Mutational analysis of a minibinder against an SRPBCC family protein

The target was an SRPBCC family protein from Microbacteriaceae.

Target sequence: MYVQLKFAMDTPADAAWRALRSVAVVRELYSPLVDVRPLGDFVPDGDGTPIELENLEAVRTMWEPGSVECRARLFGIIPLGRQVIRVGFEQAEEGRTNLFVDTGGATAGPLALLSGWRHRMAVAPLPGDPSRTLWRDRVEFHGPMAPLYWPVLWALWQWRGRRIRALAPGWAQRADA

Starting binder sequence: MKKEELAKLMQELKEVFEKVESAQNEDWKSDDEDGDDEVYYIIMKNMKKIIRLQIKILIALFFLF

The predicted pose of the binder on its target:
Amino acid sequence: MYVQLKFAMDTPADAAWRALRSVAVVRELYSPLVDVRPLGDFVPDGDGTPIELENLEAVRTMWEPGSVECRARLFGIIPLGRQVIRVGFEQAEEGRTNLFVDTGGATAGPLALLSGWRHRMAVAPLPGDPSRTLWRDRVEFHGPMAPLYWPVLWALWQWRGRRIRALAPGWAQRADA
Amino acid sequence: MKKEELAKLMQELKEVFEKVESAQNEDWKSDDEDGDDEVYYIIMKNMKKIIRLQIKILIALFFLF
């Protein structure tokens, strides 16, 4: 089953894609409702060098294909469990759409009852207005308990949608382009 | 009786989610920014039914020992 958003944003698509590659920005999309923190080093796919835990929270740290275990807390206090974020990048629509893909999932806590976790964040130039972005955001999850979790995850995605739209104008002004 | 009631409730919930999922899949493929409003409308129109069915299912499961 899916929870999904789609909307236009006031930022160019290259700025949105650059923002999605930032560890700090992706964490900011959940804040302050859910505080997501790494529990260990980021392990890149292939022969890359691990990114140490203390460097994962640095403003300039960028995602690579690879994985990291995190913990999540509601309002920074209530434990929601542990999750793996497994990062991949994809392209679609002849390269017009860039996707950040997380295929990790929960390893402990109530969300660990879900299976097949796949979170896709897709950005492309808005048709007819290349100065703006079409944002698509979908999380896929399965399991016998998935219907029970669906309304809660839908509400979290509505929150994330508000955060994304509020933050997006500032992404064009980032100095690390 | 409780087993038949549970199966019916689960089937009703499945059908509502199939409608929502179909709308989401069509919208995902579209580059029309306004399509999300139609998906949101379908979800909000059905949200009370989703929650009621989930509560009924949980009650039925509680009495199934």
């Amino acid at each position: 089953m899916y929870v999904q958003l789609k909307f236009a944003m006031d930022t160019p698509a290259d700025a949105a894609w650059r923002a999605l590659r930032s560890v700090a920005v992706v964490r900011e999309l959940y804040s302050p409702l859910v505080d997501v923190r790494p529990l260990g080093d980021f392990v890149p796919d292939g022969d890359g060098t691990p990114i140490e835990l203390e460097n994962l929270e640095a403003v300039r740290t960028m995602w690579e294909p690879g994985s990291v275990e995190c913990r999540a807390r509601l309002f920074g206090i209530i434990p929601l469990g542990r999750q793996v974020i497994r990062v991949g990048f994809e392209q679609a629509e002849e390269g017009r759409t860039n996707l950040f893909v997380d295929t990790g999932g929960a390893t402990a806590g109530p969300l660990a009852l879900l299976s097949g976790w796949r979170h896709r964040m897709a950005v492309a130039p808005l048709p007819g207005d290349p100065s703006r972005t079409l944002w698509r955001d979908r999380v896929e999850f399965h399991g016998p308990m998935a219907p029970l979790y669906w309304p809660v995850l839908w509400a979290l995605w509505q929150w994330r949608g508000r955060r994304i739209r509020a933050l997006a104008p500032g992404w064009a002004q980032r100095a690390d382009a | 009786m409780k087993k038949e009631e549970l199966a019916k409730l689960m089937q009703e919930l499945k059908e509502v989610f199939e409608k929502v999922e179909s709308a989401q899949n069509e919208d995902w493929k579209s580059d029309d920014e306004d399509g999300d409003d139609e998906v949101y409308y379908i979800i909000m129109k059905n949200m009370k039914k989703i929650i009621r069915l989930q509560i009924k299912i949980l009650i039925a499961l509680f009495f199934l020992f």

No experiment stands behind the structures or binding outcomes described here; all are computed predictions.

With Q54→N, in the binder's second helix, predicted affinity for the target increased. Q54 had hydrogen-bonded to the backbone of target P147, whereas asparagine bonded to the backbones of both P147 and L148 and lay against L148. The shorter amide apparently fitted this stretch of backbone better. Binder L13 also gained contact with P147, although S30 lost a bond to target R136. This variant became the template, the best design so far and the basis for further mutation.

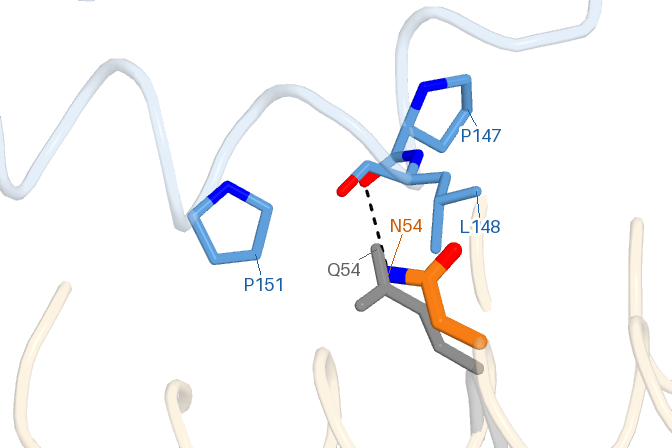
Q54→N beside target P147, L148 and P151, with the old side chain in gray, the new in orange and target residues in blue. In every panel, a dashed line is a polar contact in that particular model; a bond that most other predictions lack is treated as absent in the text.

When L13→Q, Q24→S, W28→V and K29→Q were made together, binding was predicted to be far poorer. The variant could not be placed reliably on the target, so its contacts were unknown. In the template, W28 lay against target Q4, R120, A122 and R136 to R138, a surface that valine could hardly cover, but no single mutation could be blamed.

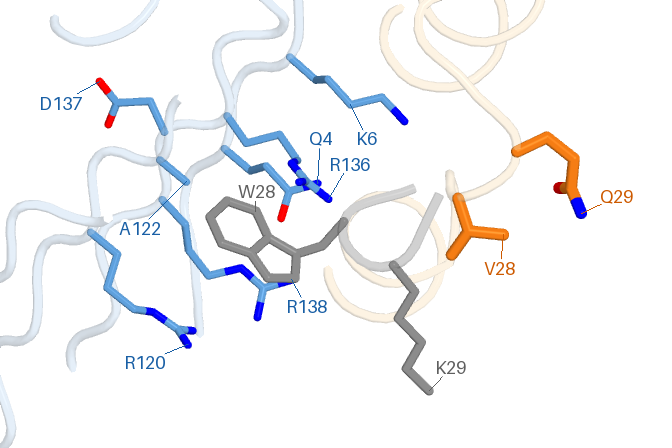
W28→V and K29→Q, superimposed on the template's pose, near target Q4, R120 and R136 to R138.

Tested alone, E21→T came out level with the template in the predictions. Threonine kept the contact with target Y2 but not M1, and binder V20 lost contact with target W150. Neither loss seemed costly, and E21 was retained.

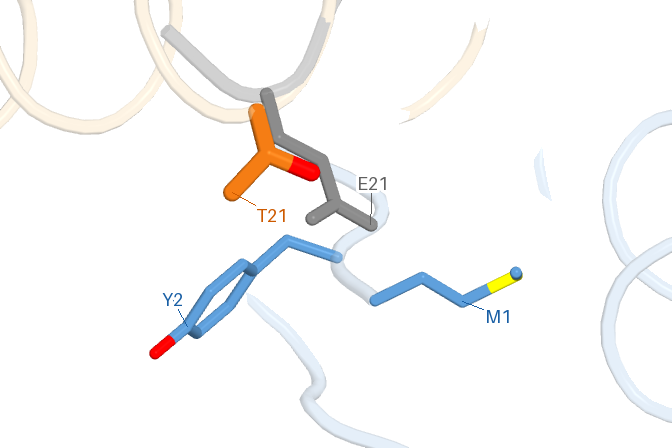
E21→T beside target M1 and Y2.

There was reason to expect that E33→I made binding neither stronger nor weaker. The glutamate, in the binder's loop, had rested on target A8 and L126, while isoleucine only grazed these and their neighbours, presumably burying too little surface to help. The template was unchanged.

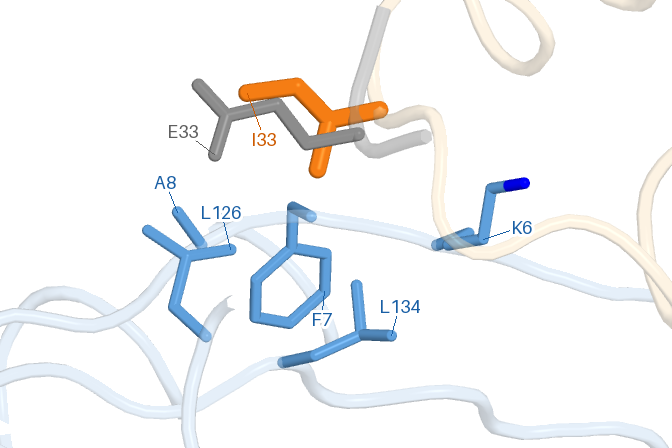
E33→I near target K6, F7, A8, L126 and L134.

With D31→H, the binder was predicted to grip the target about as well as before. Histidine kept this loop position's contact with target P127, reached L134 and hydrogen-bonded to E93. The added contacts brought no evident benefit, and the mutation was not kept.

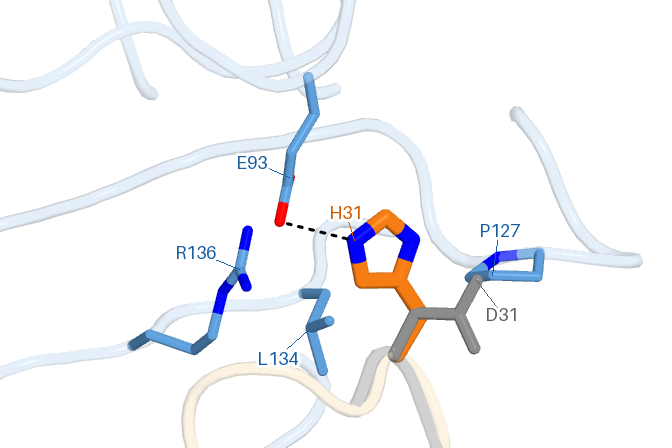
D31→H among target E93, P127, L134 and R136.

On combining L13→H, F17→N, E33→V and L58→V, predicted affinity fell sharply. F17, in the binder's first helix, had spanned target M1, P147 and W150, but asparagine reached only M1. H13 and V58 still met target P147 and L148, respectively, and V33 lay against target F7 and A8, while binder N54 lost its bond to L148. Removing an aromatic ring from a nonpolar patch was a plausible cause, though not an isolated one.

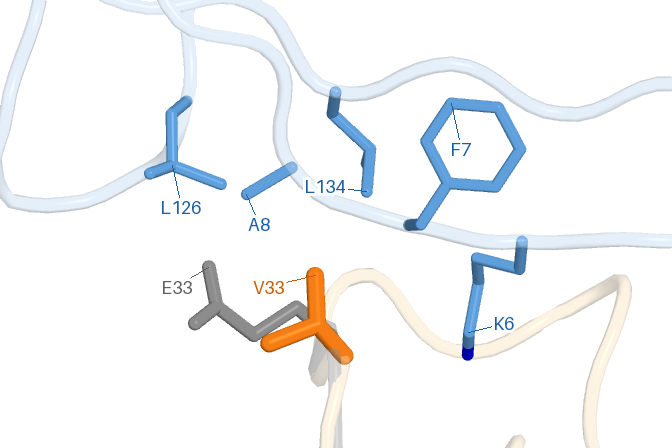
E33→V near target F7, A8 and L126.

When L58→D was made, the modelled binding was poorer. Leucine, late in the second helix, had made a hydrophobic contact with target L148, which aspartate scarcely reached. A short, charged side chain was probably a poor partner for this nonpolar residue, and L58 stayed.

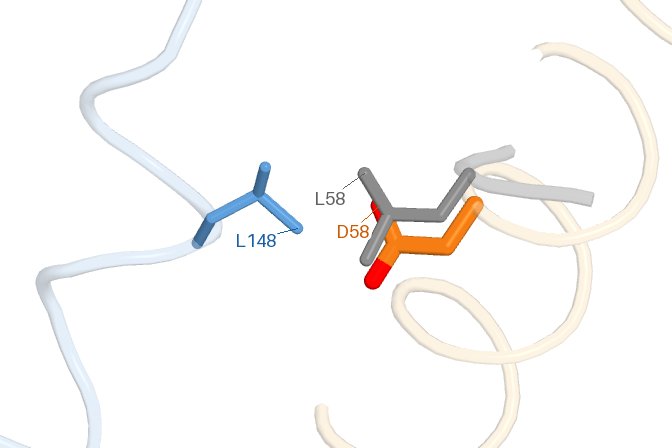
L58→D beside target L148.

Tested alone, W28→F came out far behind the template in predicted binding. Phenylalanine still touched target Q4, R136 and R138, but the contacts with R120, A122 and D137 disappeared, as did the hydrogen bond from the binder's backbone to R136. Aromatic character was seemingly not enough, and the site appeared to need the breadth of the indole ring.

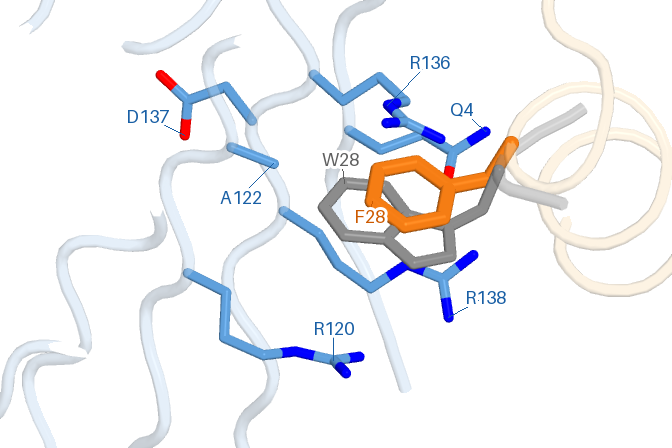
W28→F among target Q4, R120, A122 and R136 to R138.

There was reason to expect that Q24→L weakened binding. Leucine preserved this first-helix position's contacts with target Y2 and Q4, but its side chain could not replace the glutamine's hydrogen bond to the Y2 backbone. Binder E21 picked up a bond to that backbone, apparently without compensating, and V20 lost contact with target W150. Q24 was retained.

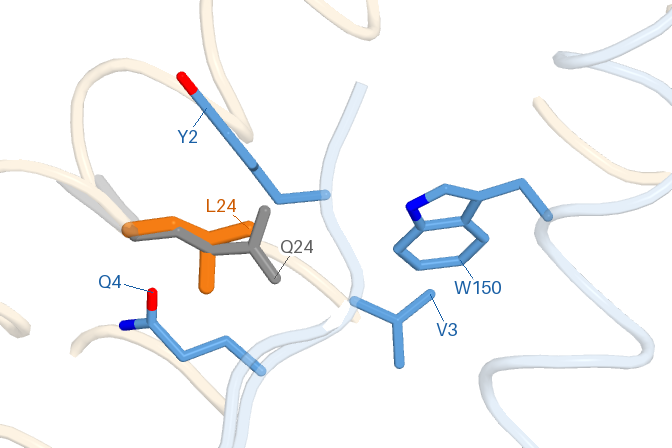
Q24→L near target Y2, V3, Q4 and W150.

With L13→Y, V20→I, E21→D and I43→F, the binder was predicted to grip the target far worse. Y13 and D21 gained hydrogen bonds to the backbones of target P147 and Y2, respectively, and F43 remained against target W150 and W154. However, I20 only brushed W150, and binder N54 lost its bond to target L148. The larger side chains may have disturbed the fit, but the contacts did not clearly explain so large a loss.

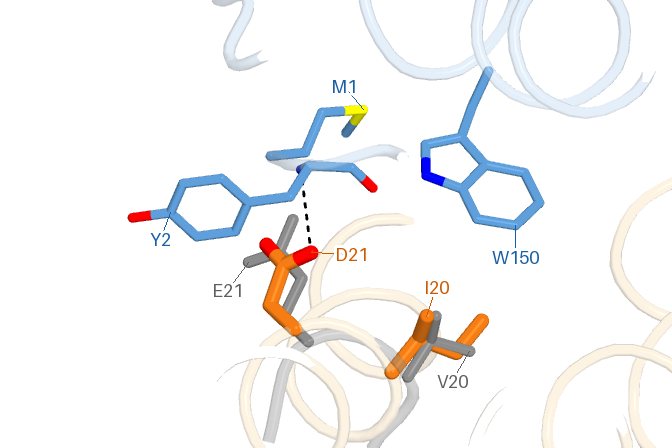
E21→D and V20→I beside target M1, Y2 and W150.

After M44→Q, predicted affinity stayed roughly where it was. Methionine in the second helix had leaned on target W154, whereas glutamine hardly met it. The contact seemed dispensable, perhaps because binder I43 and M47 also covered that ring. The template kept M44.

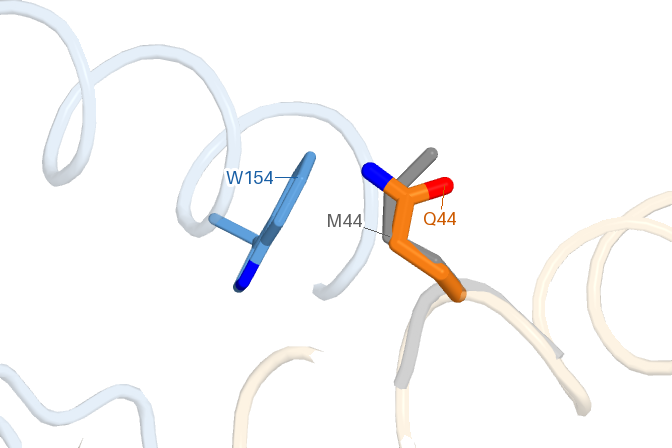
M44→Q beside target W154.

When L13→F, F17→Y, D32→L and L58→I were made, binding was expected to be poorer. F13 added contact with target M1, while Y17 left target P147 and hydrogen-bonded to the Y2 backbone. L32 kept its backbone bond to target K6, and I58 stayed on target L148. Despite new nonpolar contacts elsewhere, binder N54 again lost its bond to L148, a possible cost that could not be traced to one mutation.

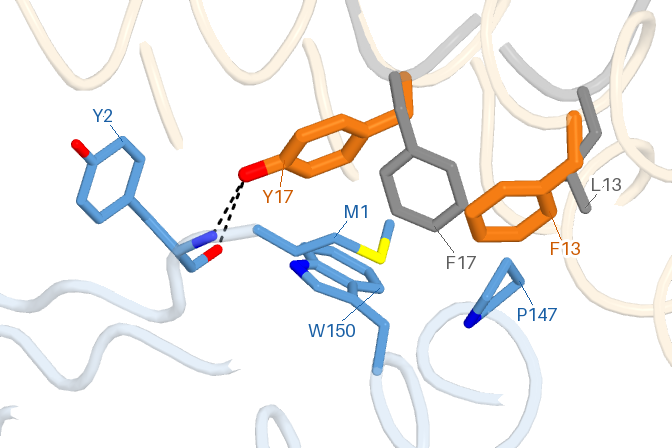
F17→Y and L13→F near target M1, Y2, P147 and W150.

Tested together, F17→Y, V20→I, D36→E and Y40→Q came out ahead of the template in predicted binding. Y17 kept the ring's contacts with target M1, P147 and W150 and added a hydrogen bond to the P147 backbone, while I20 stayed against W150. In the second helix, the longer E36 reached target L5 and still bonded to the K6 backbone, and Q40 replaced packing against target W154 with a hydrogen bond. Binder I50 also gained contact with target P151. Adding polar bonds while preserving most packing may have helped, but the contributions could not be separated. Y17 and I20 had each appeared in a poorer variant, so their company seemed to matter. All four mutations joined N54 in the new template.

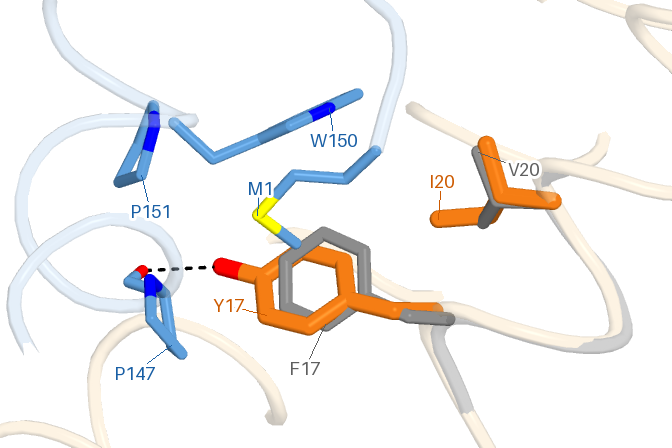
F17→Y and V20→I near target M1, P147, W150 and P151.

There was reason to expect that I51→L left binding strength much the same. Leucine reached target P151, where isoleucine had made no consistent contact, but this small addition apparently counted for little and was not carried forward.

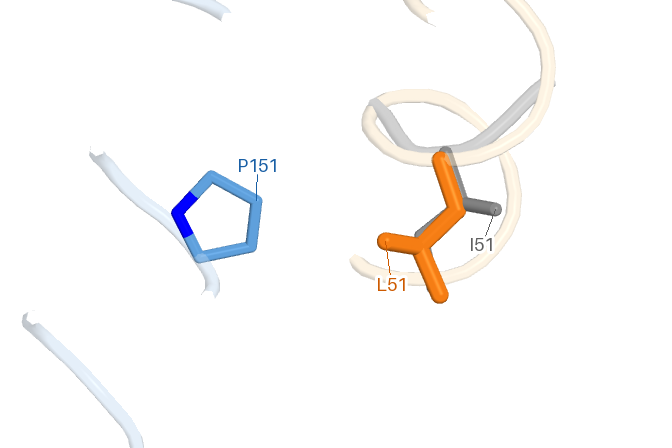
I51→L beside target P151.

With Y17→L, D27→E, W28→I and N54→W, the predicted grip on the target was much worse. I28 only skimmed target Q4 and R138, leaving most of the tryptophan's site empty. L17 and W54 both lacked their predecessors' bonds to the backbone of target P147, although W54 spread onto P151 and V152. E27 preserved the salt bridge to target K6. Given the earlier phenylalanine result, position 28 was the likeliest source of the loss.

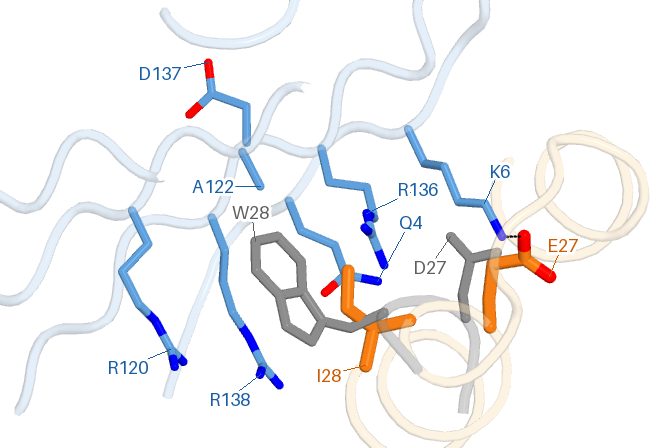
W28→I and D27→E among target Q4, K6, R120 and R136 to R138.

Following W28→Q, predicted affinity dropped steeply. Glutamine offered a hydrogen bond to target Q4 in place of the indole's broad packing. Binder Q24, N25 and E36 also lost their bonds to target Y2, R138 and K6, respectively, suggesting that the tryptophan helped to seat the surrounding interface.

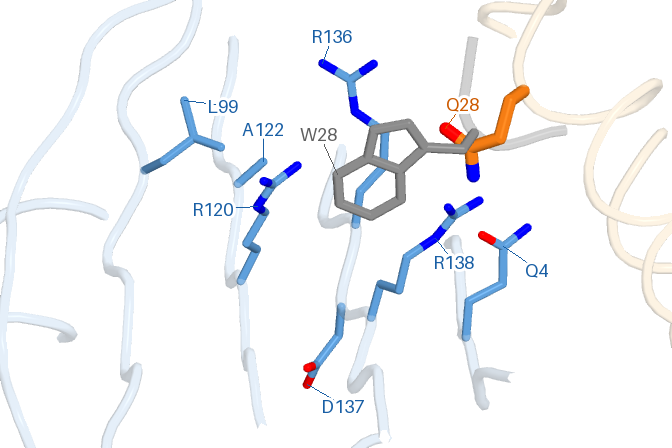
W28→Q among target Q4, L99, R120, A122 and R136 to R138.

When Q24→M, E36→Q, I43→T and K45→E were made, computed binding was far poorer. M24 kept only a contact with target Q4, Q36 scarcely reached target K6, and T43 no longer held target W150 and W154. Position 45 made no lasting contact in either form. The binder shifted, and its D27 lost the salt bridge to K6. Weakening several attachment points at once probably accounted for the result.

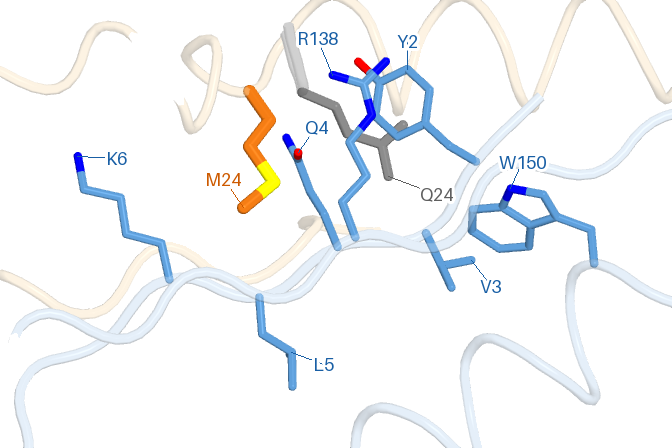
Q24→M near target Y2 to K6, R138 and W150.

Tested together, L13→V, K29→L, E36→S and N54→E fell behind the template in predicted binding. V13 and L29 lost only marginal contacts. S36 kept the bond to the backbone of target K6 but no longer packed against L5 or K6. E54 touched target L148 and P151 without the asparagine's bonds to the target backbone, perhaps because a carboxylate cannot donate hydrogen bonds. Either of these last two changes could have contributed.

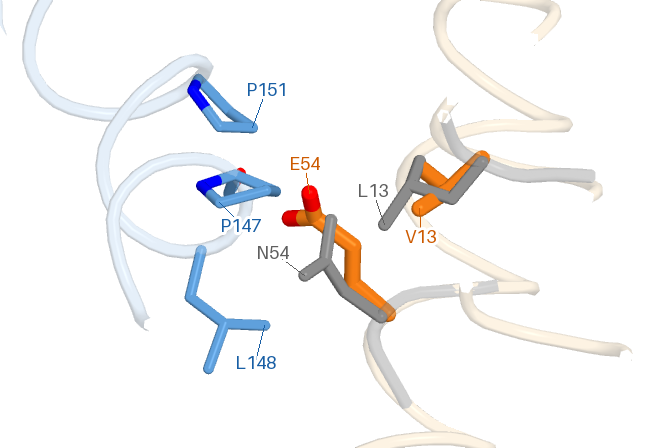
N54→E and L13→V near target P147, L148 and P151.

The best design overall therefore carried F17→Y, V20→I, D36→E, Y40→Q and Q54→N. It was predicted to bind better than the starting design, and its interface was modelled with confidence.

Final binder sequence: MKKEELAKLMQELKEVYEKIESAQNEDWKSDDEDGEDEVQYIIMKNMKKIIRLNIKILIALFFLF

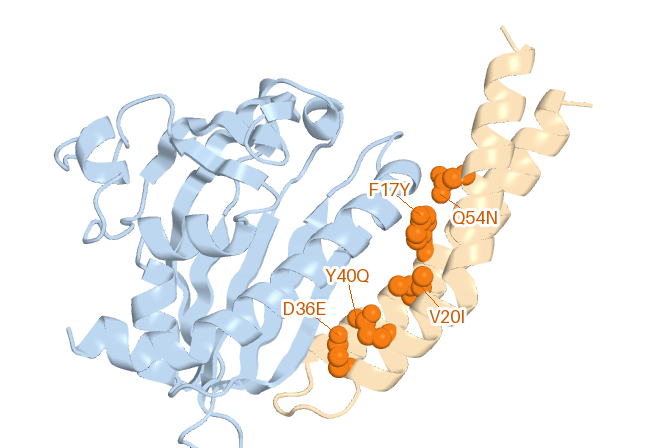
The final complex, with the target in pale blue, the binder in pale orange and side chains that differ from the start as orange spheres.

The predictions most clearly favored tryptophan at binder position 28, lying across target Q4, R120, A122 and R136 to R138; every variant that replaced it fared far worse. Single mutations also supported glutamine at 24 for the backbone of target Y2, asparagine at 54 for the backbone of target P147 and L148, and a nonpolar residue such as leucine at 58 against L148. Combined mutations suggested, less firmly, an aromatic ring at 17 over target M1, P147 and W150, glutamate at 36 against target L5 and K6, and isoleucine at 43 against target W150 and W154, with I20 and Q40 as part of the favored combination. Binder positions 21, 31, 33, 44 and 51 tolerated the single mutations tried, without gain. The changes to avoid were shrinking the large aromatic side chains, placing a charge at 58 and giving up hydrogen bonds to the target's backbone, losses that extra contacts elsewhere did not repay in the models.